How does a binder grip a helix whose exposed face is largely alanine? Methyl groups offer no hydrogen bonds and little depth, and here they lie among charged side chains and beside a short stretch of strand. The target was an MDMPI C-terminal domain-containing protein from Thermomonosporaceae, and the binder was a nanobody. All structures and outcomes here were computed, so they are plausible predictions that no experiment has checked.

Target sequence: MDDGRTPELRLAALAAHLSARRLDVGLDSRGLRVRKAQAKGHVEDTISCRVRPEDGGRLWYFTSGGEPIAPADRVTDAAVFVLGHLAGEGR

Starting nanobody: QVQLQESGGGLVQAGGSLRLSCAASGIISSNTVLAWYRQTPGKQRERIAIIIPDDPPEYVDSVKGRFTISRDDAKNTMYLQMNSLIPEDTAVYYCNLKAFSFYRTSEFWGRGTQVTVSS

Computed backbone of the complex, before any changes:
Amino acid sequence: MDDGRTPELRLAALAAHLSARRLDVGLDSRGLRVRKAQAKGHVEDTISCRVRPEDGGRLWYFTSGGEPIAPADRVTDAAVFVLGHLAGEGR
Amino acid sequence: QVQLQESGGGLVQAGGSLRLSCAASGIISSNTVLAWYRQTPGKQRERIAIIIPDDPPEYVDSVKGRFTISRDDAKNTMYLQMNSLIPEDTAVYYCNLKAFSFYRTSEFWGRGTQVTVSS
Repeated sequence: MDDGRTPELRLAALAAHLSARRLDVGLDSRGLRVRKAQAKGHVEDTISCRVRPEDGGRLWYFTSGGEPIAPADRVTDAAVFVLGHLAGEGR
Repeated sequence: QVQLQESGGGLVQAGGSLRLSCAASGIISSNTVLAWYRQTPGKQRERIAIIIPDDPPEYVDSVKGRFTISRDDAKNTMYLQMNSLIPEDTAVYYCNLKAFSFYRTSEFWGRGTQVTVSS
């Protein structure tokens, strides 16, 4: 049964998109861990999905620091944001 | 556990068409990423086509407009329609499935099917 509206299923969808873009991803009860290898070490973040009251209670993805990424029904936009986020954080 | 089996490969003349099939032994869910790869001897395996849930298919430039990836979830099968084949398409073709659930990510590969395009 497909329930693409739960936070768990939205994190799985984002994991699929990030994995397709060759990021290392892990899904568990802590959220969606994403890693990108760098010249020295790696950069990573843990993405969560929860209701955003400021946007009418829609589900959103968030960085570990609490920065809003995108509505969870905009999964491709979220993946692009995460790629840029990890690229910028690696400096 | 999912087992993947490719079929439909073979010898074809340049300009011809083939349709590859990849049958899965388990259920392909809505959160499954499906892809076709190919490999020639001495080179790394190359992803040439991919279906991500809720997105249009994506292709590498060398096959865009000629190859079409698709899925039939009722039959647990993915396909690669290959048109306007050229000798450079000669390779072993592999299907690939990545499944994402809340507690697990899994990846499965087929055994491969040979496609040979003669000039």

Numbering runs sequentially along each chain, without an antibody scheme. Swapped residues always belong to the nanobody, and each variant was built on the current lead, the best design up to that point.

The first variant combined Val33Trp in CDR1 with Lys98Ser in CDR3. Valine had rested on the target's Ala16, and lysine had hydrogen-bonded to its Ser19. It scored below the starting design, with no reliable binding mode. An indole may have been too bulky against the helix, though the shortened side chain at 98 could also have mattered.

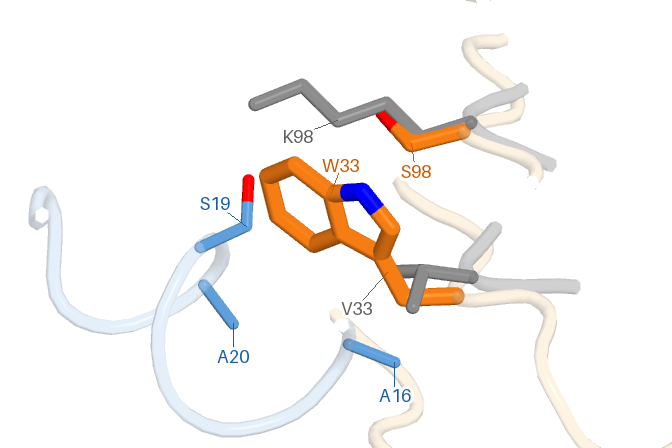
Val33Trp and Lys98Ser near target Ala16, Ser19 and Ala20, with old side chains gray, new ones orange and target residues blue. Only one of the repeated predictions is pictured each time, with dashes for its possible hydrogen bonds; the text counts only contacts that most of the models share.

Ile52Lys, Pro53His and Asp55Glu came together in CDR2. Ile52 had touched the target's His17 and Ala20, the Pro53 backbone had hydrogen-bonded to His17, and Asp55 to Thr76. This variant scored far below the start and could not be placed with confidence. Putting a charge on a nonpolar contact was one plausible cause.

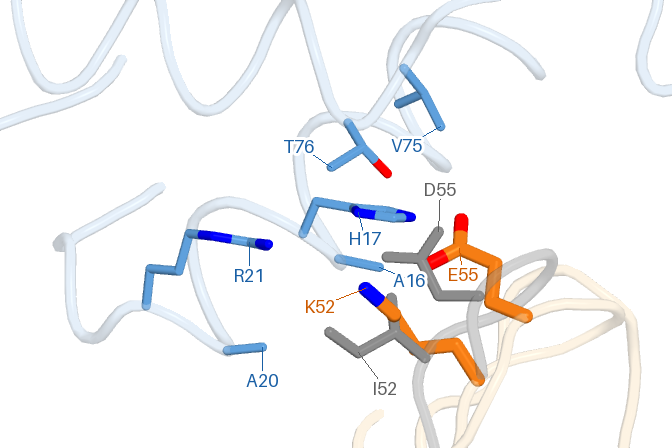
Ile52Lys and Asp55Glu laid onto the earlier pose, near target His17, Ala20, Arg21 and Thr76.

Ile52Tyr altered the same helix contact, alongside Tyr103Ser, where CDR3 had only grazed the target's Leu27 and Ser29. The pair underperformed in silico, and its position was uncertain. The helix may have left too little room for a ring at 52.

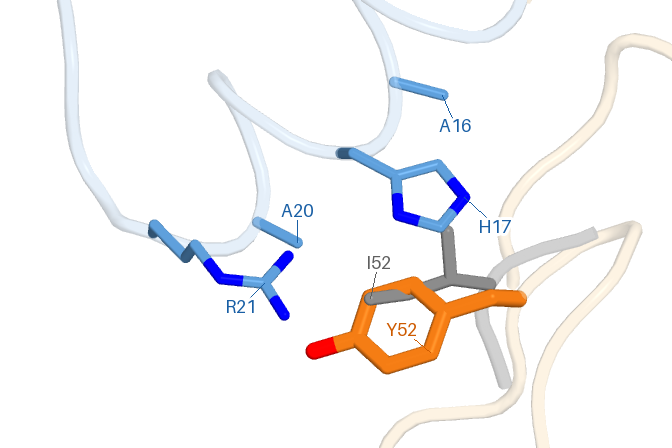
Ile52Tyr laid onto the earlier pose, near target Ala16, His17, Ala20 and Arg21.

Pro53Lys and Phe102His replaced the proline bonded to target His17 and a ring lying against target Glu8 and Asp28. The result scored below the start. Without a dependable pose, the contacts could not say which swap was responsible.

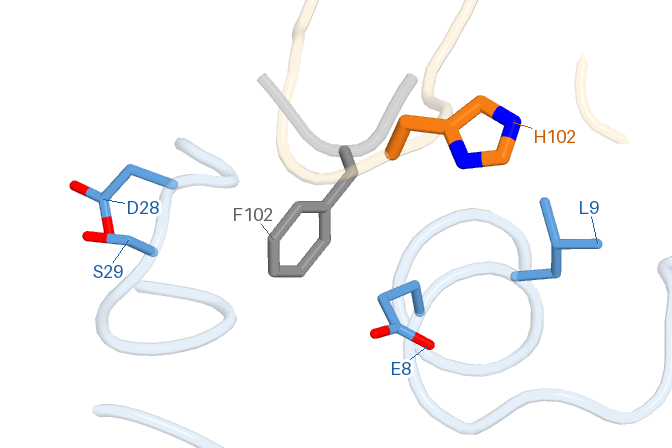
Phe102His near target Glu8, Leu9, Asp28 and Ser29.

Phe100Leu was made alone, at a CDR3 ring covering the target's Ala15, Ala16 and Ser19. It underperformed heavily in silico and had no settled pose. Leucine is also hydrophobic, so this shallow patch probably needed the broad, flat shape of phenylalanine.

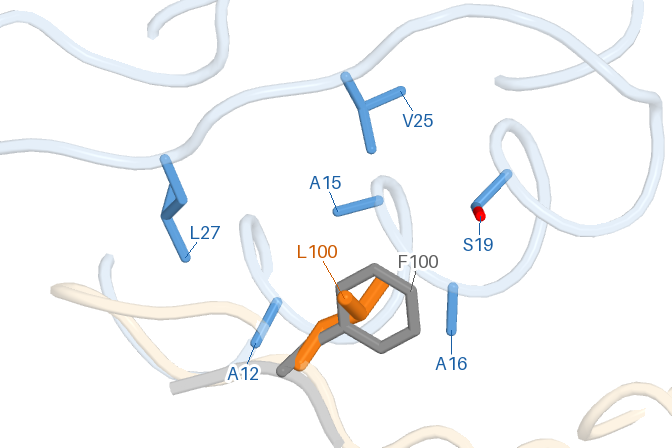
Phe100Leu near target Ala12, Ala15, Ala16 and Ser19.

Ser30Tyr changed a CDR1 residue with no steady partner, while Ile52Gln replaced the side chain on target His17 and Ala20. Together they scored below the start, without a convincing placement. A longer, polar side chain at 52 may have suited the alanine surface poorly.

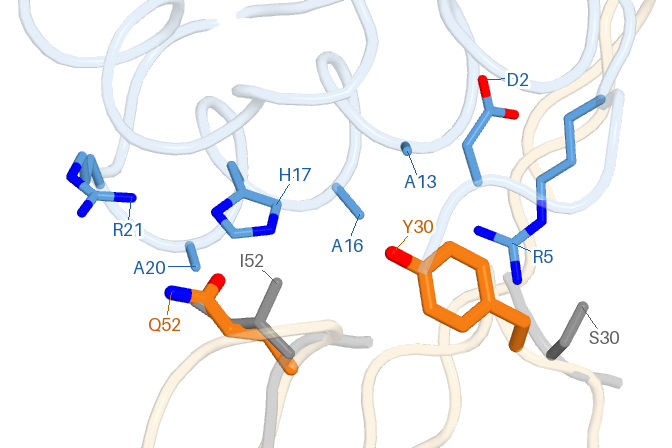
Ile52Gln and Ser30Tyr near target Arg5, Ala13, His17 and Ala20.

Ser30Arg and Ile52His revisited those positions, joined by Asp55Leu at the hydrogen bond to target Thr76. This combination underperformed in silico, and its docking was unresolved. Leucine could not supply that bond, but either accompanying swap might also have hurt.

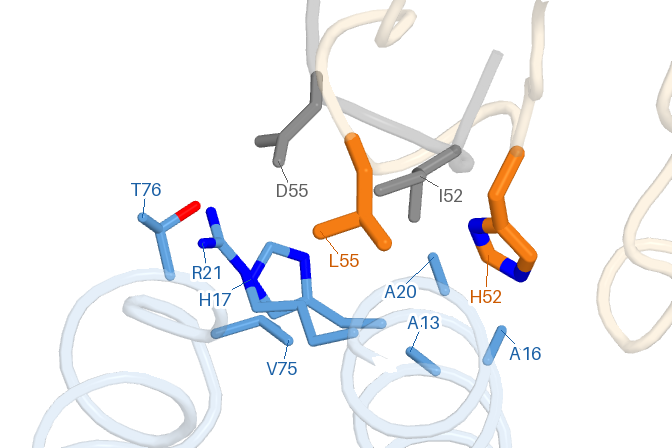
Asp55Leu and Ile52His near target His17, Ala20, Arg21 and Thr76.

Phe100Tyr added a hydroxyl to the ring over the target's alanines, and Tyr103Met replaced the light touch on its Leu27 and Ser29. The variant scored below the start and yielded no trustworthy complex. The hydroxyl may have been awkward to bury, although methionine's share was unknown.

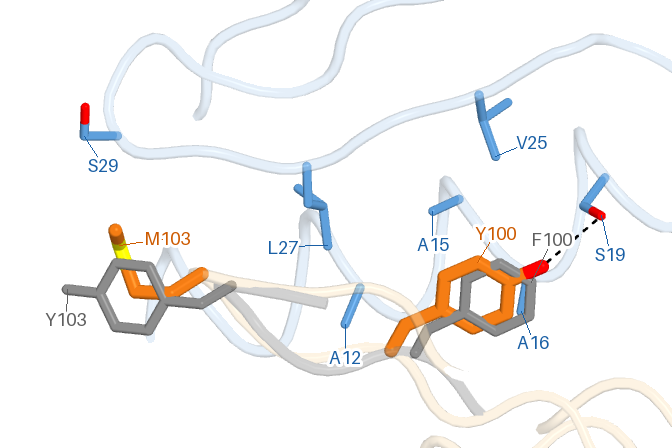
Phe100Tyr and Tyr103Met near target Ala15, Ala16, Ser19, Leu27 and Ser29.

Pro53Gln, at the backbone bond to target His17, was paired with Tyr103Phe, at the loose contact with Leu27 and Ser29. This one outperformed the start in silico and became the current lead. Gln53 hydrogen-bonded to the target's His17 and lay against Ala13, while Phe103 only brushed Leu27. Phe100 extended onto target Ala12, though Asp55 lost its bond to Thr76. Fuller coverage of the helix may have explained the gain.

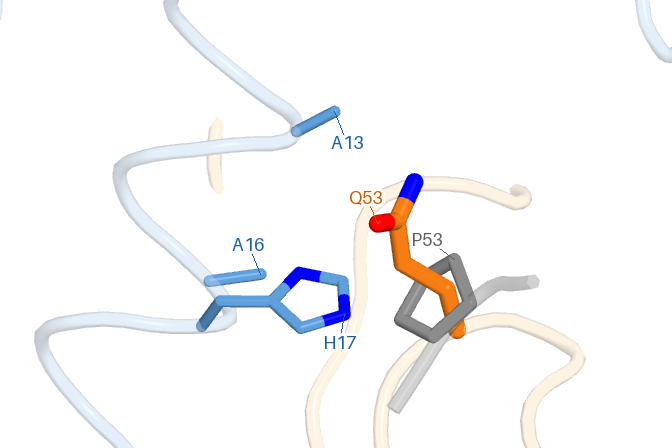
Pro53Gln near target Ala13, Ala16 and His17.

Ser30Glu, Val33Thr and Ile52Val followed. Ser30 still lacked a partner, Val33 sat on target Ala16 and Ala20, and Ile52 touched both of those and His17. The trio scored above the current lead and was carried forward. Glu30 found no steady contact, Thr33 kept Ala16, and Val52 kept Ala16 and His17. Nothing new appeared to explain the improvement, though small branched side chains may have let the helix sit more comfortably.

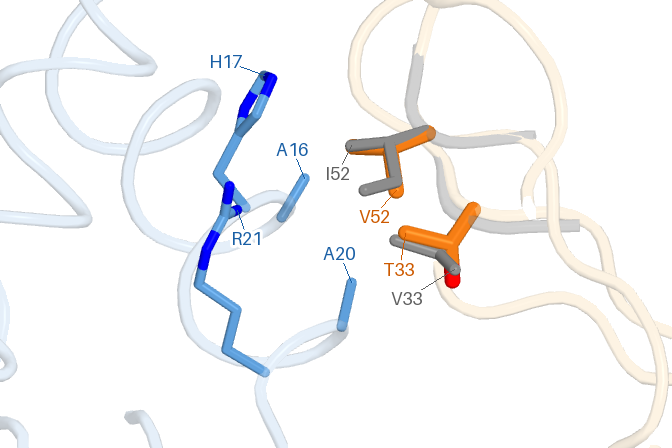
Ile52Val and Val33Thr near target Ala16, His17, Ala20 and Arg21.

Gln53Lys and Phe102Val replaced the glutamine on target Ala13 and His17 and a ring now touching just Glu8. Outperforming the current lead in silico, this pair was kept too. Lys53 bonded to His17 through the backbone, and Val102 reached the target's Glu8, Leu27 and Asp28. In CDR1, Glu30 formed a salt bridge with target Arg10 and Asn31 bonded to the Ala13 backbone, while the CDR3 Lys98 bond to Ser19 disappeared. The loops seemed to have resettled. Lysine at 53 was therefore acceptable here, despite its earlier showing with His102.

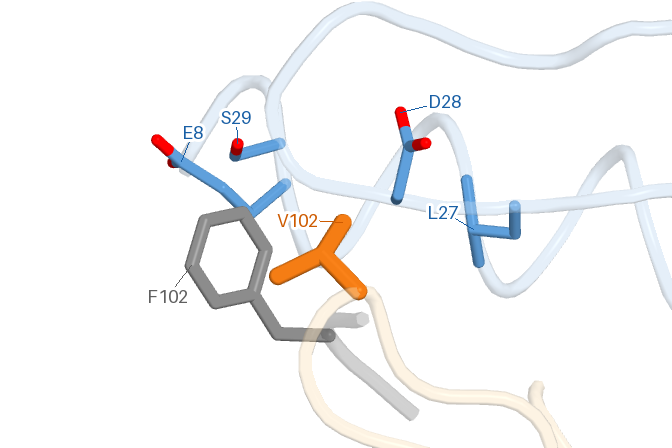
Phe102Val near target Glu8, Leu27, Asp28 and Ser29.

Glu30Phe and Asp55Tyr exchanged acids for aromatics. Glu30 had paired with target Arg10, and Asp55 now paired with Arg21 and hydrogen-bonded to His17 and Thr76. The variant scored below the current lead. Phe30 lay against target Gly4, Leu9 and Ala13, and Tyr55 against His17, Arg21 and Thr76, with a hydrogen bond to Arg21. Extra packing apparently did not repay the lost salt bridges and the lost Asn31 bond to Ala13.

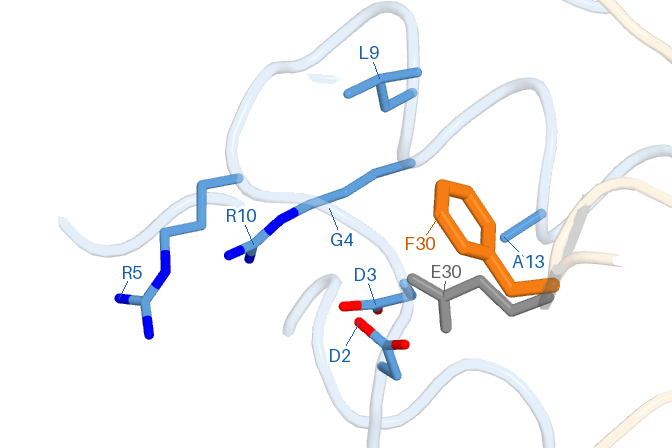
Glu30Phe near target Gly4, Leu9, Arg10 and Ala13.

Thr33Val restored the original residue over target Ala16, and Asp55His replaced the acid linking His17, Arg21 and Thr76. This design fell far below the current lead. Val33 still touched Ala16, but His55 engaged only Arg21, and the nanobody's framework Arg47 lost its bond to the target's Ala20 backbone. Dismantling the aspartate network was the likelier cause.

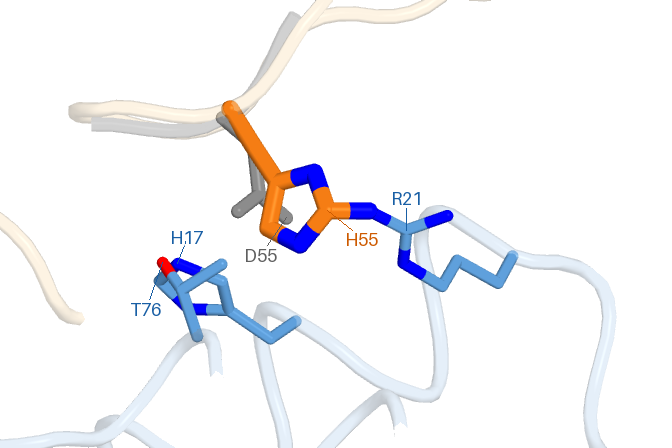
Asp55His near target His17, Arg21 and Thr76.

Asn31Thr changed a residue touching target Ala12 and bonded to the Ala13 backbone, while Val102Phe put a ring back beside Glu8, Leu27 and Asp28. The variant scored about level with the current lead, which stayed in place. Thr31 rested on both alanines, Phe102 added target Leu11, and Phe103 gained contacts that included a backbone hydrogen bond with Leu27. These gains may simply have offset the missing asparagine bond.

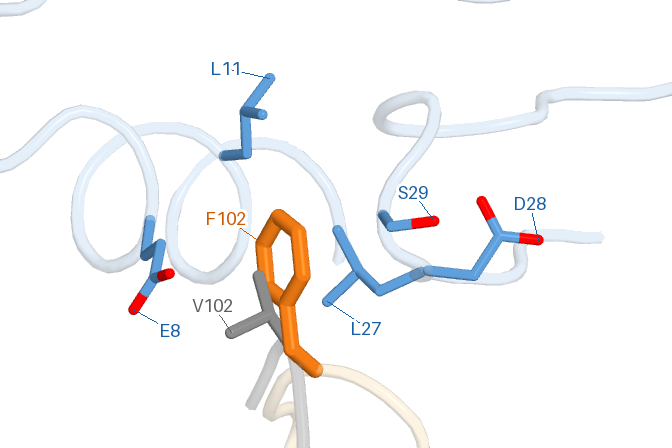
Val102Phe near target Glu8, Leu11, Leu27 and Asp28.

Lys53Asn and Asp54Trp altered CDR2 neighbors that made backbone hydrogen bonds to target His17 and Thr76, respectively. They underperformed by a wide margin in silico. Asn53 hardly reached His17, Trp54 had no stable partner, and CDR1 lost its polar links to target Arg10 and Ala13, although Lys98 regained Ser19. A distorted CDR2 turn could have accounted for this.

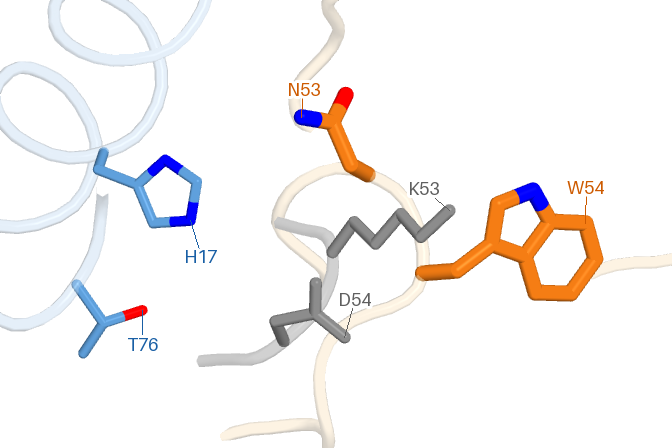
Lys53Asn and Asp54Trp near target His17 and Thr76.

Thr105Ile was a single swap at a CDR3 position with no steady target contact. It scored above the current lead and replaced it. Ile105 lay along the target's Val25, Gly26 and Leu27, while Val102 gained Leu9 and Phe103 gained Glu8. Covering that nonpolar strand probably outweighed the loss of the Glu30 salt bridge and the Asn31 hydrogen bond.

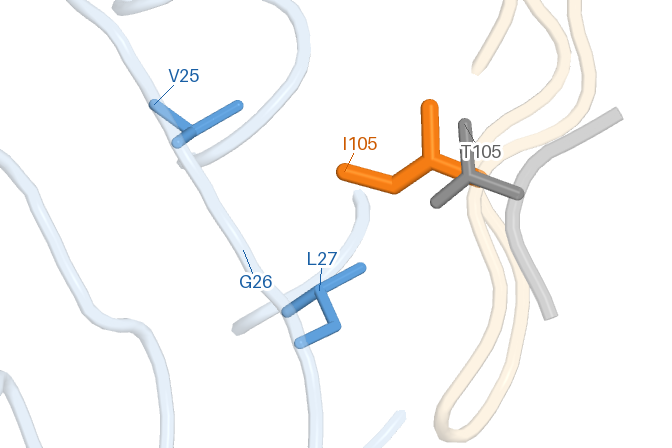
Thr105Ile near target Val25, Gly26 and Leu27.

Asn31Met and Ser101Met replaced an asparagine resting on target Ala12 and Ala13 and a serine skimming Ala12 and Leu27. The pair underperformed in silico. Met31 shifted to Ala13 and Ala16, Met101 added nothing, and Lys53 lost its backbone bond to His17. The longer side chains may have nudged CDR2 away from the helix.

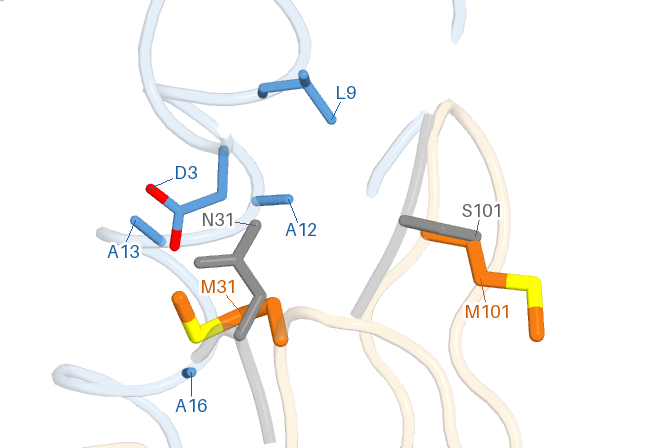
Asn31Met and Ser101Met near target Leu9, Ala12, Ala13 and Ala16.

The best design overall was the Thr105Ile variant, which scored far above the start and had a confidently predicted interface. It carried Ser30Glu, Val33Thr, Ile52Val, Pro53Lys, Phe102Val, Tyr103Phe and Thr105Ile.

Final nanobody: QVQLQESGGGLVQAGGSLRLSCAASGIISENTTLAWYRQTPGKQRERIAIIVKDDPPEYVDSVKGRFTISRDDAKNTMYLQMNSLIPEDTAVYYCNLKAFSVFRISEFWGRGTQVTVSS

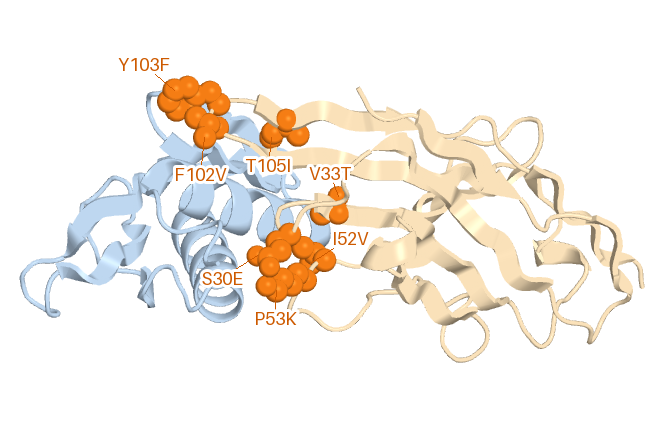
The final complex, with the target pale blue, the nanobody pale orange and side chains that differ from the start as orange spheres.

For this target, the predictions favored a flat phenylalanine at binder position 100 over Ala12, Ala15, Ala16 and Ser19, and isoleucine at 105 on the Val25 to Leu27 strand. Only those positions were tested by single swaps. Grouped swaps suggested compact residues at 31, 33 and 52 against the helix, and aspartate at 55 among the target's His17, Arg21 and Thr76. The binder's unchanged Arg47 and Ile50 held target Ala20, and nonpolar residues at 102 and 103 covered the area around target Glu8, with valine or phenylalanine both workable at 102. The modelled results argued against bulky or long polar side chains at 52, replacing Phe100 or Asp55, and disturbing the CDR2 backbone bond to target His17.